Student: Which surface of the target does this nanobody cover?

Tutor: It covers a helical face of an HPt domain-containing protein from Roseivivax, where leucines and a phenylalanine lie among charged and polar side chains. The structures and outcomes here are all computed predictions, with nothing measured.

Student: The target sequence is: MIDTKRISELRAELGSECFAEVAALFMADLESALGTIDPARADAVAQFHLVKGLALNLGFRDFAQLCSRIEAKDASAEDINALNRLYSTSKDALVPYLRSGDEGA

The starting nanobody, our first reference, is: QVQLQESGGGLVQAGGSLRLSCAASGSISSNDLMGWYRQAPGKQRELVAVILGTRIKYADSVKGRFTISRDNAKNTVYLQMDSLRPEDTAVYYCNAISAGEPPSLYWGQGTQVTVSS

The predicted pose of the binder on its target:
């Protein structure tokens, strides 16, 4: 689902609080881009490249792989629906990593 | 394989201004995060300001005094530091979080900012 090695590396390099803030910025941009993506537009390839890049930065490995498969063919409305569902699942998997990690202290 | 080079640090009197620049070599896109962190002697590195596209986040201690900006054509991020205080004294590090090849997190070598009272 997600690349836990990359997420842990980002958390270690930034600290848990800074990581949560940075992750929120990436998720906000990814959600905005998903909300406007349209496979019928002339710039559809650029739109899929944008969401893939944001997903890779967050460690959303399965989402990024789906973006790559969609780019290899003519994209459809069903592909957008699949991306939105996979985003929700990926976001849920990230939630434990967004906590400050200070339980019991 | 991104390299980050900071410039613009130096010595300045309290109340003064400096402008830091960070030039990225290699592929950095508008969907990659760039920003500034600082580390004072004996303290942990802290976030100062980050920019992702049009989204900006500042540390509370610098809001209203520091401004981050990005020139995508030059692949460069800037930090305008106004109303500088002695507690702003630190090594300032540029950072990038990139989905490039390979996906990675990059740090510059740092630039010293010293604010004298």
């Amino acid at each position: 689902m997600i690349d836990t090695k990359r997420i842990s590396e980002l958390r270690a390099e930034l600290g848990s609080e800074c990581f949560a803030e940075v992750a929120a910025l990436f998720m906000a941009d990814l959600e905005s881009a998903l909300g406007t993506i349209d496979p019928a537009r002339a710039d559809a390839v650029a739109q899929f490249h944008l969401v893939k890049g944001l997903a890779l930065n967050l460690g959303f490995r399965d989402f990024a792989q789906l973006c790559s498969r969609i780019e290899a063919k003519d994209a459809s409305a069903e592909d957008i629906n699949a991306l939105n569902r996979l985003y929700s699942t990926s976001k849920d998997a990230l939630v434990p990593y967004l906590r400050s990690g200070d339980e019991g202290a | 394989q991104v390299q980050l080079q900071e410039s613009g640090g130096g010595l300045v009197q309290a109340g003064g201004s400096l402008r830091l620049s960070c030039a990225a070599s290699g592929s950095i896109s508008s969907n990659d995060l760039m920003g500034w962190y600082r580390q004072a002697p004996g303290k942990q590195r802290e976030l100062v300001a980050v920019i992702l596209g049009t989204r900006i986040k500042y540390a509370d201690s610098v809001k209203g005094r520091f401004t981050i900006s990005r020139d995508n054509a030059k692949n460069t991020v800037y930090l305008q530091m106004d109303s500088l205080r002695p507690e702003d004294t630190a090594v300032y590090y540029c950072n990038a979080i990139s989905a490039g090849e390979p996906p990675s997190l990059y740090w510059g070598q740092g630039t010293q900012v010293t604010v004298s009272s």

Numbering runs sequentially along each chain, with no antibody scheme. What does G53→D/R55→G do in the binder's CDR2?

Tutor: Binder G53 only grazes target D29, while R55 lies against target L25, A28 and D29, hydrogen-bonding to the A28 backbone and forming a salt bridge with D29. The predicted effect is negative. D53 finds no steady partner and G55 only brushes L25. Losing arginine's contacts may explain it, as may placing an acid near D29.

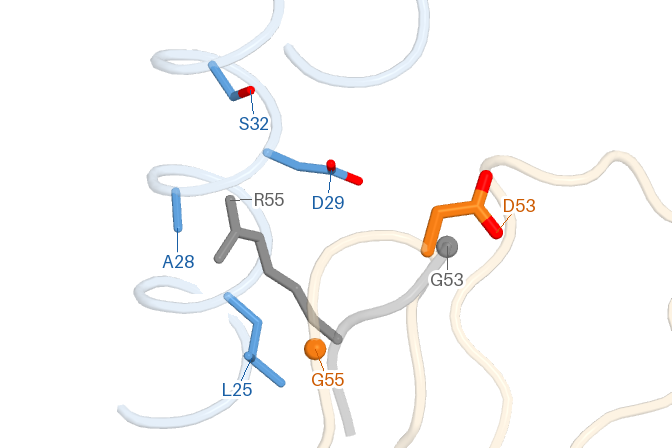
R55→G/G53→D near target L25, A28, D29 and S32, with old side chains gray, new ones orange and target residues blue. These views use one predicted model apiece and draw its polar contacts as dashes; the text counts only contacts that most of the models share.

Student: And N31→V/R55→I?

Tutor: Besides replacing that arginine, this changes CDR1's N31, which touches target L50 and bonds through its backbone to target N57. The predicted effect is strongly negative. V31 has no steady contact, and I55 keeps only packing against D29, whose charge it cannot complement. Either swap could be responsible.

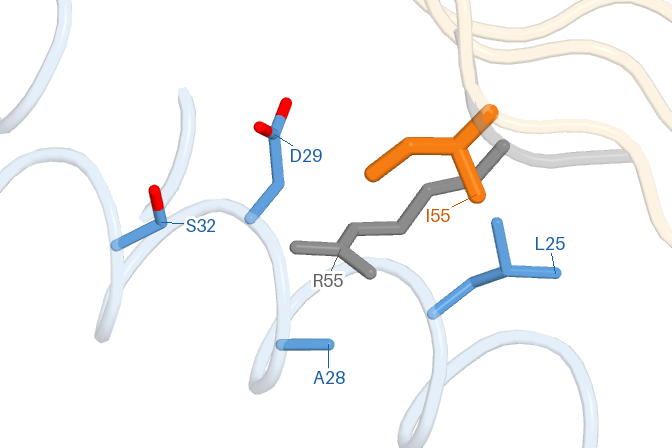
R55→I beside target L25, A28, D29 and S32.

Student: What about R55→H/N95→M?

Tutor: R55 spans target L25, A28 and D29, whereas N95 in CDR3 hardly reaches target L14. This candidate comes out negative. H55 touches only L25, M95 stays marginal, and binder W107 loses its hydrogen bond to target E13. Histidine seems a poor stand-in for arginine at D29.

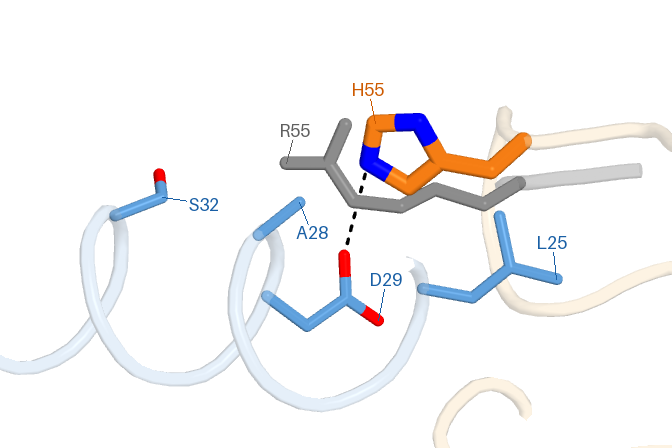
R55→H with target L25, A28, D29 and S32.

Student: How does D32→L/G53→Y/P103→L fare?

Tutor: Binder D32 hydrogen-bonds to target N57, G53 skims target D29, and P103 rests on target R6. Together the swaps have a negative predicted effect. L103 still meets R6, but neither L32 nor Y53 makes steady contact, and binder N31 also loses its bond to N57. Lost hydrogen bonding there is a plausible cause.

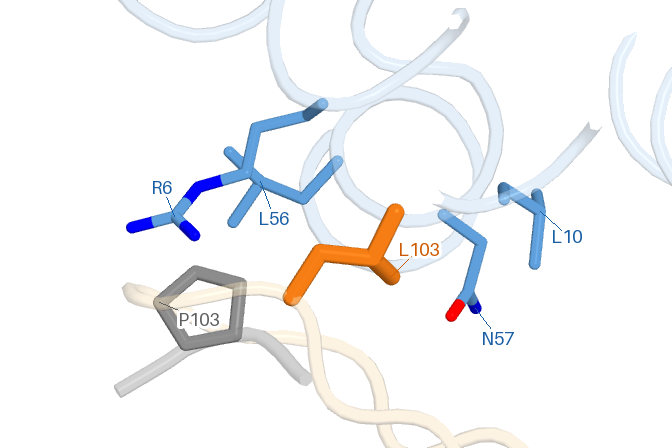
P103→L among target R6, L10, L56 and N57.

Student: What happens with R55→P alone?

Tutor: Arginine's packing and its polar links to target A28 and D29 are at stake. The prediction is strongly negative. P55 touches target L25 and D29 without those links, and N31's bond to target N57 disappears. Proline cannot donate a hydrogen bond and may also strain the loop.

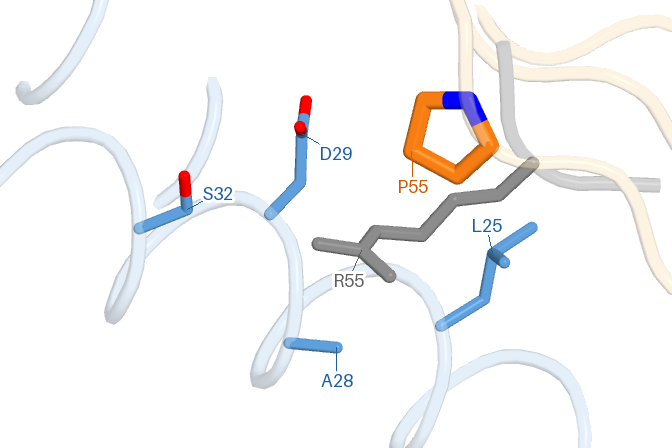
R55→P next to target L25, A28, D29 and S32.

Student: And I97→R/L105→G in CDR3?

Tutor: I97 sits against target F26, and L105 covers target L10, E13 and L14. The effect is predicted to be negative. R97 reaches L10 and forms a salt bridge with E13, but leaves F26, while G105 scarcely touches E13. The new charge pair apparently cannot repay the lost nonpolar packing and the vanished backbone bonds to target N57.

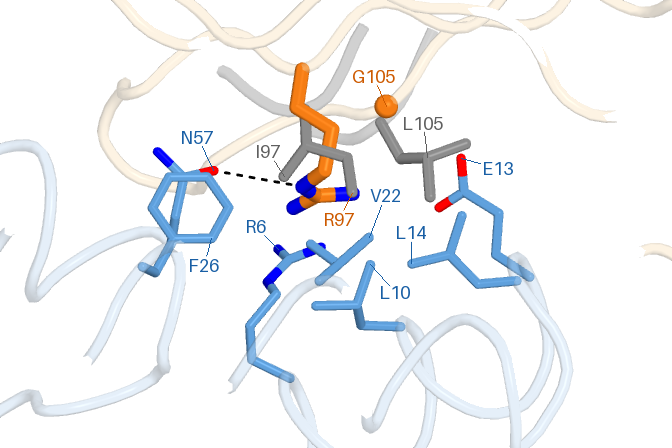
I97→R/L105→G with target R6, L10, E13, L14, V22, F26 and N57.

Student: What does L52→I/A99→V do?

Tutor: Binder L52 nestles among target L25, F26, D29 and L54. A99 lies on target G53, with a backbone bond to target N57. The predicted effect is neutral. I52 gives up L25 and L54, while V99 touches F26, G53 and L54 without the N57 bond. Gains and losses may cancel.

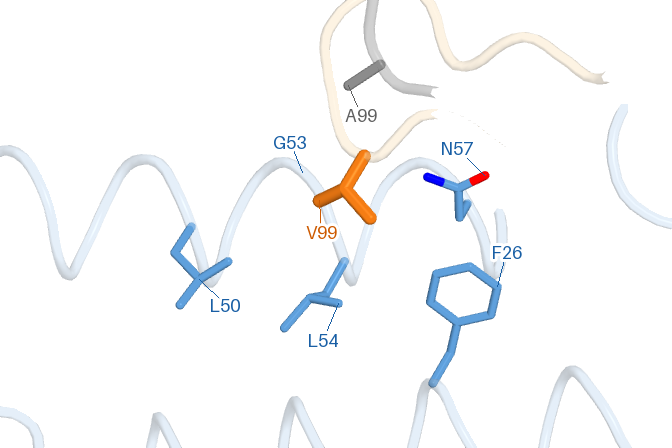
A99→V near target F26, L50, G53, L54 and N57, with the old binder superimposed on the new pose.

Student: How about R55→N/S98→T?

Tutor: R55 has its salt bridge to target D29, and S98 only skirts target R6 and N57. The prediction is essentially unchanged. N55 lies against D29 and hydrogen-bonds to it, while T98 remains peripheral. This suggests that a neutral amide can substitute for the charge.

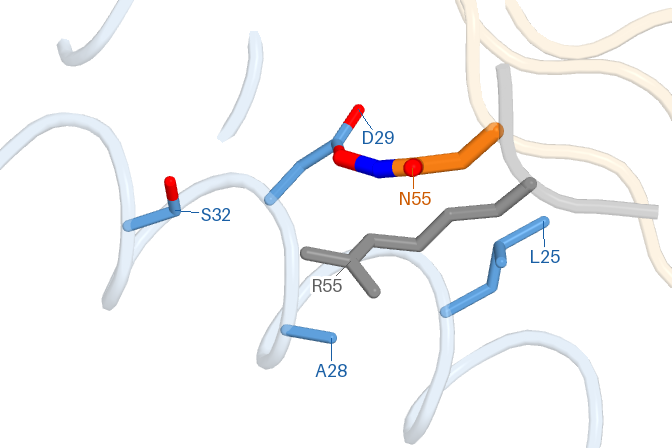
R55→N beside target L25, A28, D29 and S32.

Student: And L33→E?

Tutor: This CDR1 leucine contacts target V22 and F26. Its replacement has a negative predicted effect. E33 keeps F26 but loses V22, and its carboxylate probably pays for shedding water against a nonpolar patch.

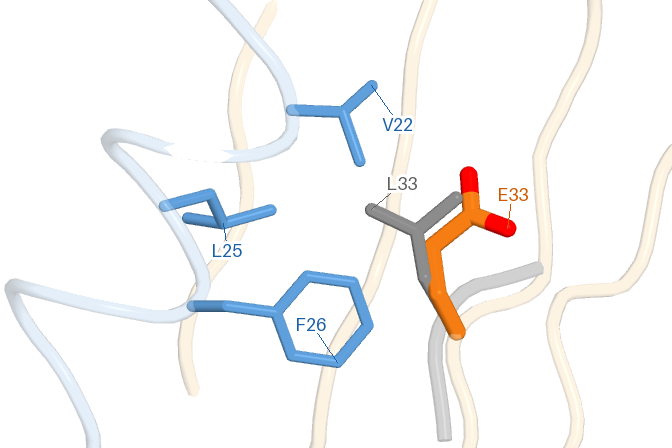
L33→E facing target V22, L25 and F26.

Student: What about L33→I/R55→M?

Tutor: L33 starts on target V22 and F26, and R55 on target L25, A28 and D29. Here the predicted effect is large and negative. I33 trades V22 for target N57, while M55 touches D29 and shifts to target L50 and L54. The binder seems to sit differently, perhaps because methionine offers D29 no polar partner.

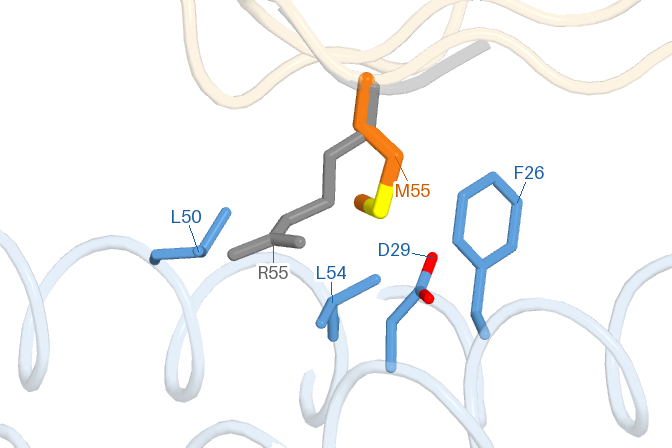
R55→M near target F26, D29, L50 and L54, with the old binder overlaid on the new pose.

Student: How does A99→V/P103→L/S104→D turn out?

Tutor: A99 contacts target G53 and N57, P103 leans on target R6, and S104 just grazes R6. The predicted effect is positive, so this becomes the reference. V99 adds target F26 and L54, L103 adds target L56, and D104 has no steady contact. Broader nonpolar packing probably outweighs the lost backbone bonds to N57, though no swap can take the credit alone.

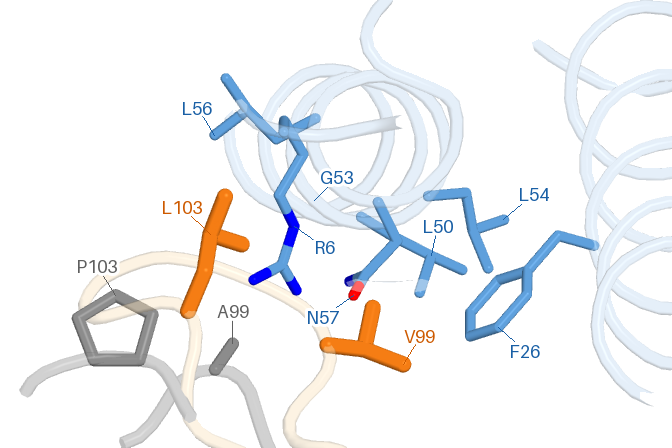
A99→V/P103→L with target R6, F26, L50, G53, L54, L56 and N57, the old binder laid over the new pose.

Student: From that reference, what does G100→L/E101→W/L103→A do?

Tutor: G100 lightly touches target G53 and N57. E101 forms a salt bridge with target K52 and rests on target L56, and L103 covers target R6 and L56. The outcome is sharply negative in the prediction. L100 finds no steady contact, W101 keeps only L56, and A103 has just a backbone bond to R6. Losing the charge pair and leucine's packing probably hurts.

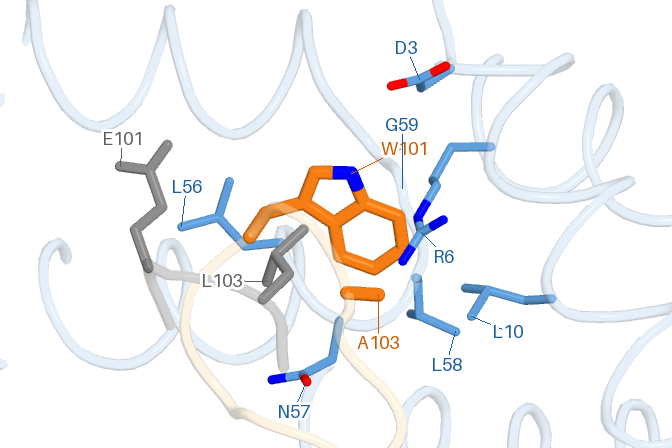
L103→A/E101→W among target D3, R6, L10, L56, N57, L58 and G59.

Student: And K57→Y/G100→S?

Tutor: Binder K57 lies along target L25, and G100 is at the fringe of target G53 and N57. This pair is predicted to have a negative effect. Y57 still meets L25, S100 merely brushes target H49, and binder L47 loses target E21. These small changes leave the cause unclear.

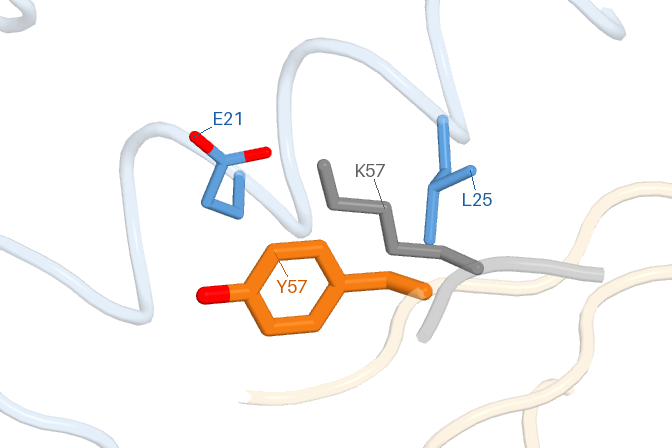
K57→Y beside target E21 and L25.

Student: What about G100→Y by itself?

Tutor: The glycine has no side chain and only glancing contact with target G53 and N57. The predicted effect is positive, and Y100 joins the reference. Its ring settles against target H49 and L50, and binder I97 gains contact with target L10 and F26. Tyrosine seems to cover surface that leucine and serine did not engage.

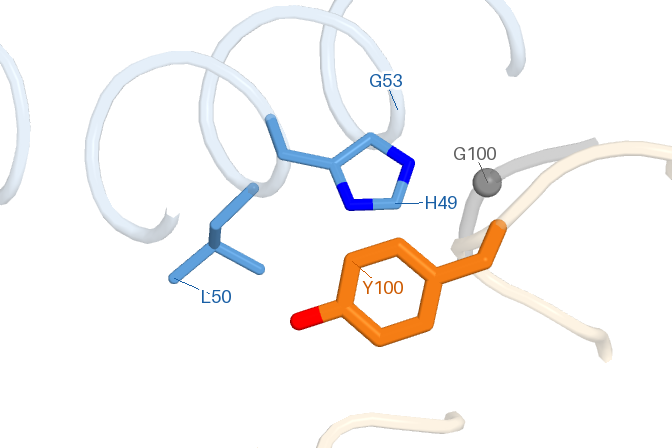
G100→Y with target H49, L50 and G53.

Student: How does R55→Q/S98→T compare with that?

Tutor: R55 spans target L25, A28 and D29 with its salt bridge, and S98 now bonds through its backbone to target N57. The prediction is positive, and both swaps carry forward. Q55 keeps the packing without the salt bridge, and T98 keeps the backbone bond. Glutamine may offer a suitable mix of reach and polarity, but the contacts show no obvious gain and neither swap is isolated.

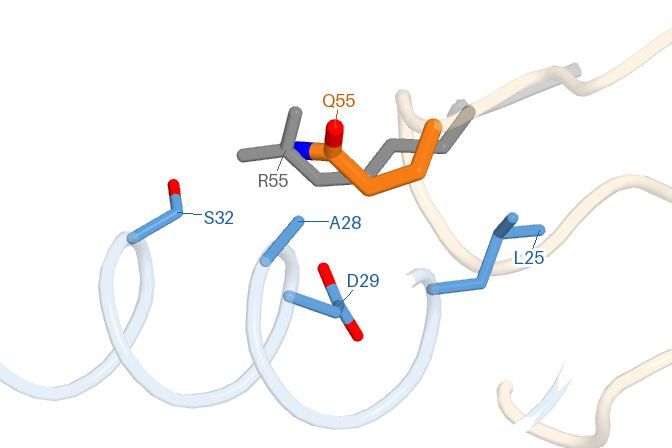
R55→Q against target L25, A28, D29 and S32.

Student: And T98→Q/V99→T/Y100→W?

Tutor: T98 has that bond to target N57, V99 rests on target G53, and Y100 covers target H49 and L50. A large negative effect is predicted. Q98 and T99 preserve their contacts, but W100 trades L50 for G53. Binder I97 loses target F26, and E101 its salt bridge to target K52, suggesting that the combination displaces CDR3.

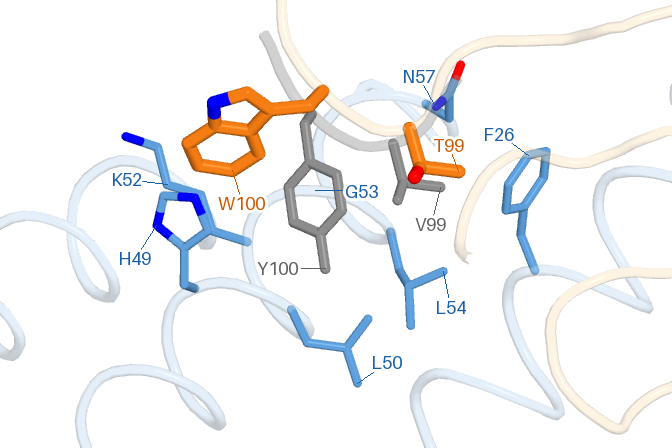
V99→T/Y100→W near target F26, H49, L50, K52, G53, L54 and N57.

Student: What does L52→Y/I97→H/D104→I do?

Tutor: L52 fits among target L25, F26, D29 and L54, I97 touches target L10 and F26, and D104 bonds through its backbone to target R6. The predicted effect is strongly negative. The complex cannot be placed with confidence, so no new contacts can be read. Crowding around F26 is only a guess.

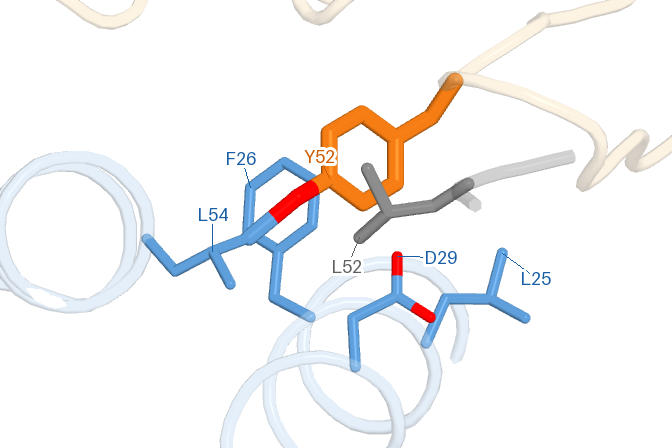
L52→Y with target L25, F26, D29 and L54.

Student: Which design is best overall?

Tutor: The one carrying R55→Q/S98→T/A99→V/G100→Y/P103→L/S104→D. It is predicted to be far better than the start, with a confidently modelled interface.

Its sequence is: QVQLQESGGGLVQAGGSLRLSCAASGSISSNDLMGWYRQAPGKQRELVAVILGTQIKYADSVKGRFTISRDNAKNTVYLQMDSLRPEDTAVYYCNAITVYEPLDLYWGQGTQVTVSS

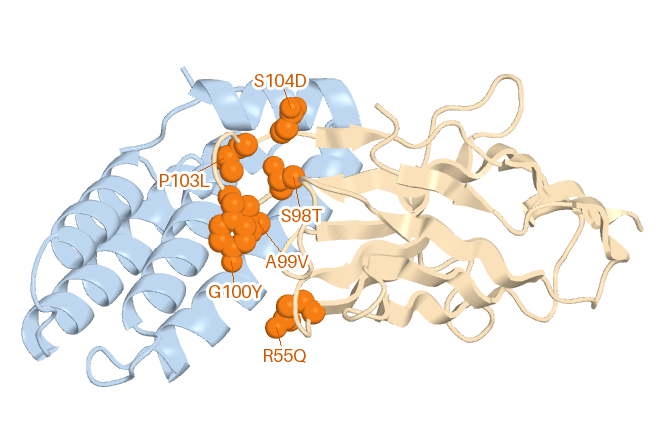
The final complex, with the target pale blue, the binder pale orange and side chains that differ from the start as orange spheres.

Student: So what does this target want from a binder?

Tutor: The predictions favor nonpolar side chains around target L25 and F26, supplied by binder L33, V50, L52 and I97. In CDR3 they favor tyrosine at 100 against target H49 and L50 and, as part of a combination, valine at 99 over target G53 and leucine at 103 between target R6 and L56. Framework Y37 and W107 cover target L14.

Around this packing, the favored design has polar partners: E101 for target K52, W107 for target E13, and the backbones of T98 and D104 for target N57 and R6. Binder position 55, beside target D29, does best with glutamine, arginine or asparagine, so a positive charge appears optional.

The predictions argue against proline at 55 and glutamate at 33. With less certainty, because the swaps come in groups, they also disfavor glycine, histidine or nonpolar side chains at 55, shrinking L103 or L105, replacing E101, and bulkier or more polar residues at 52 and 97.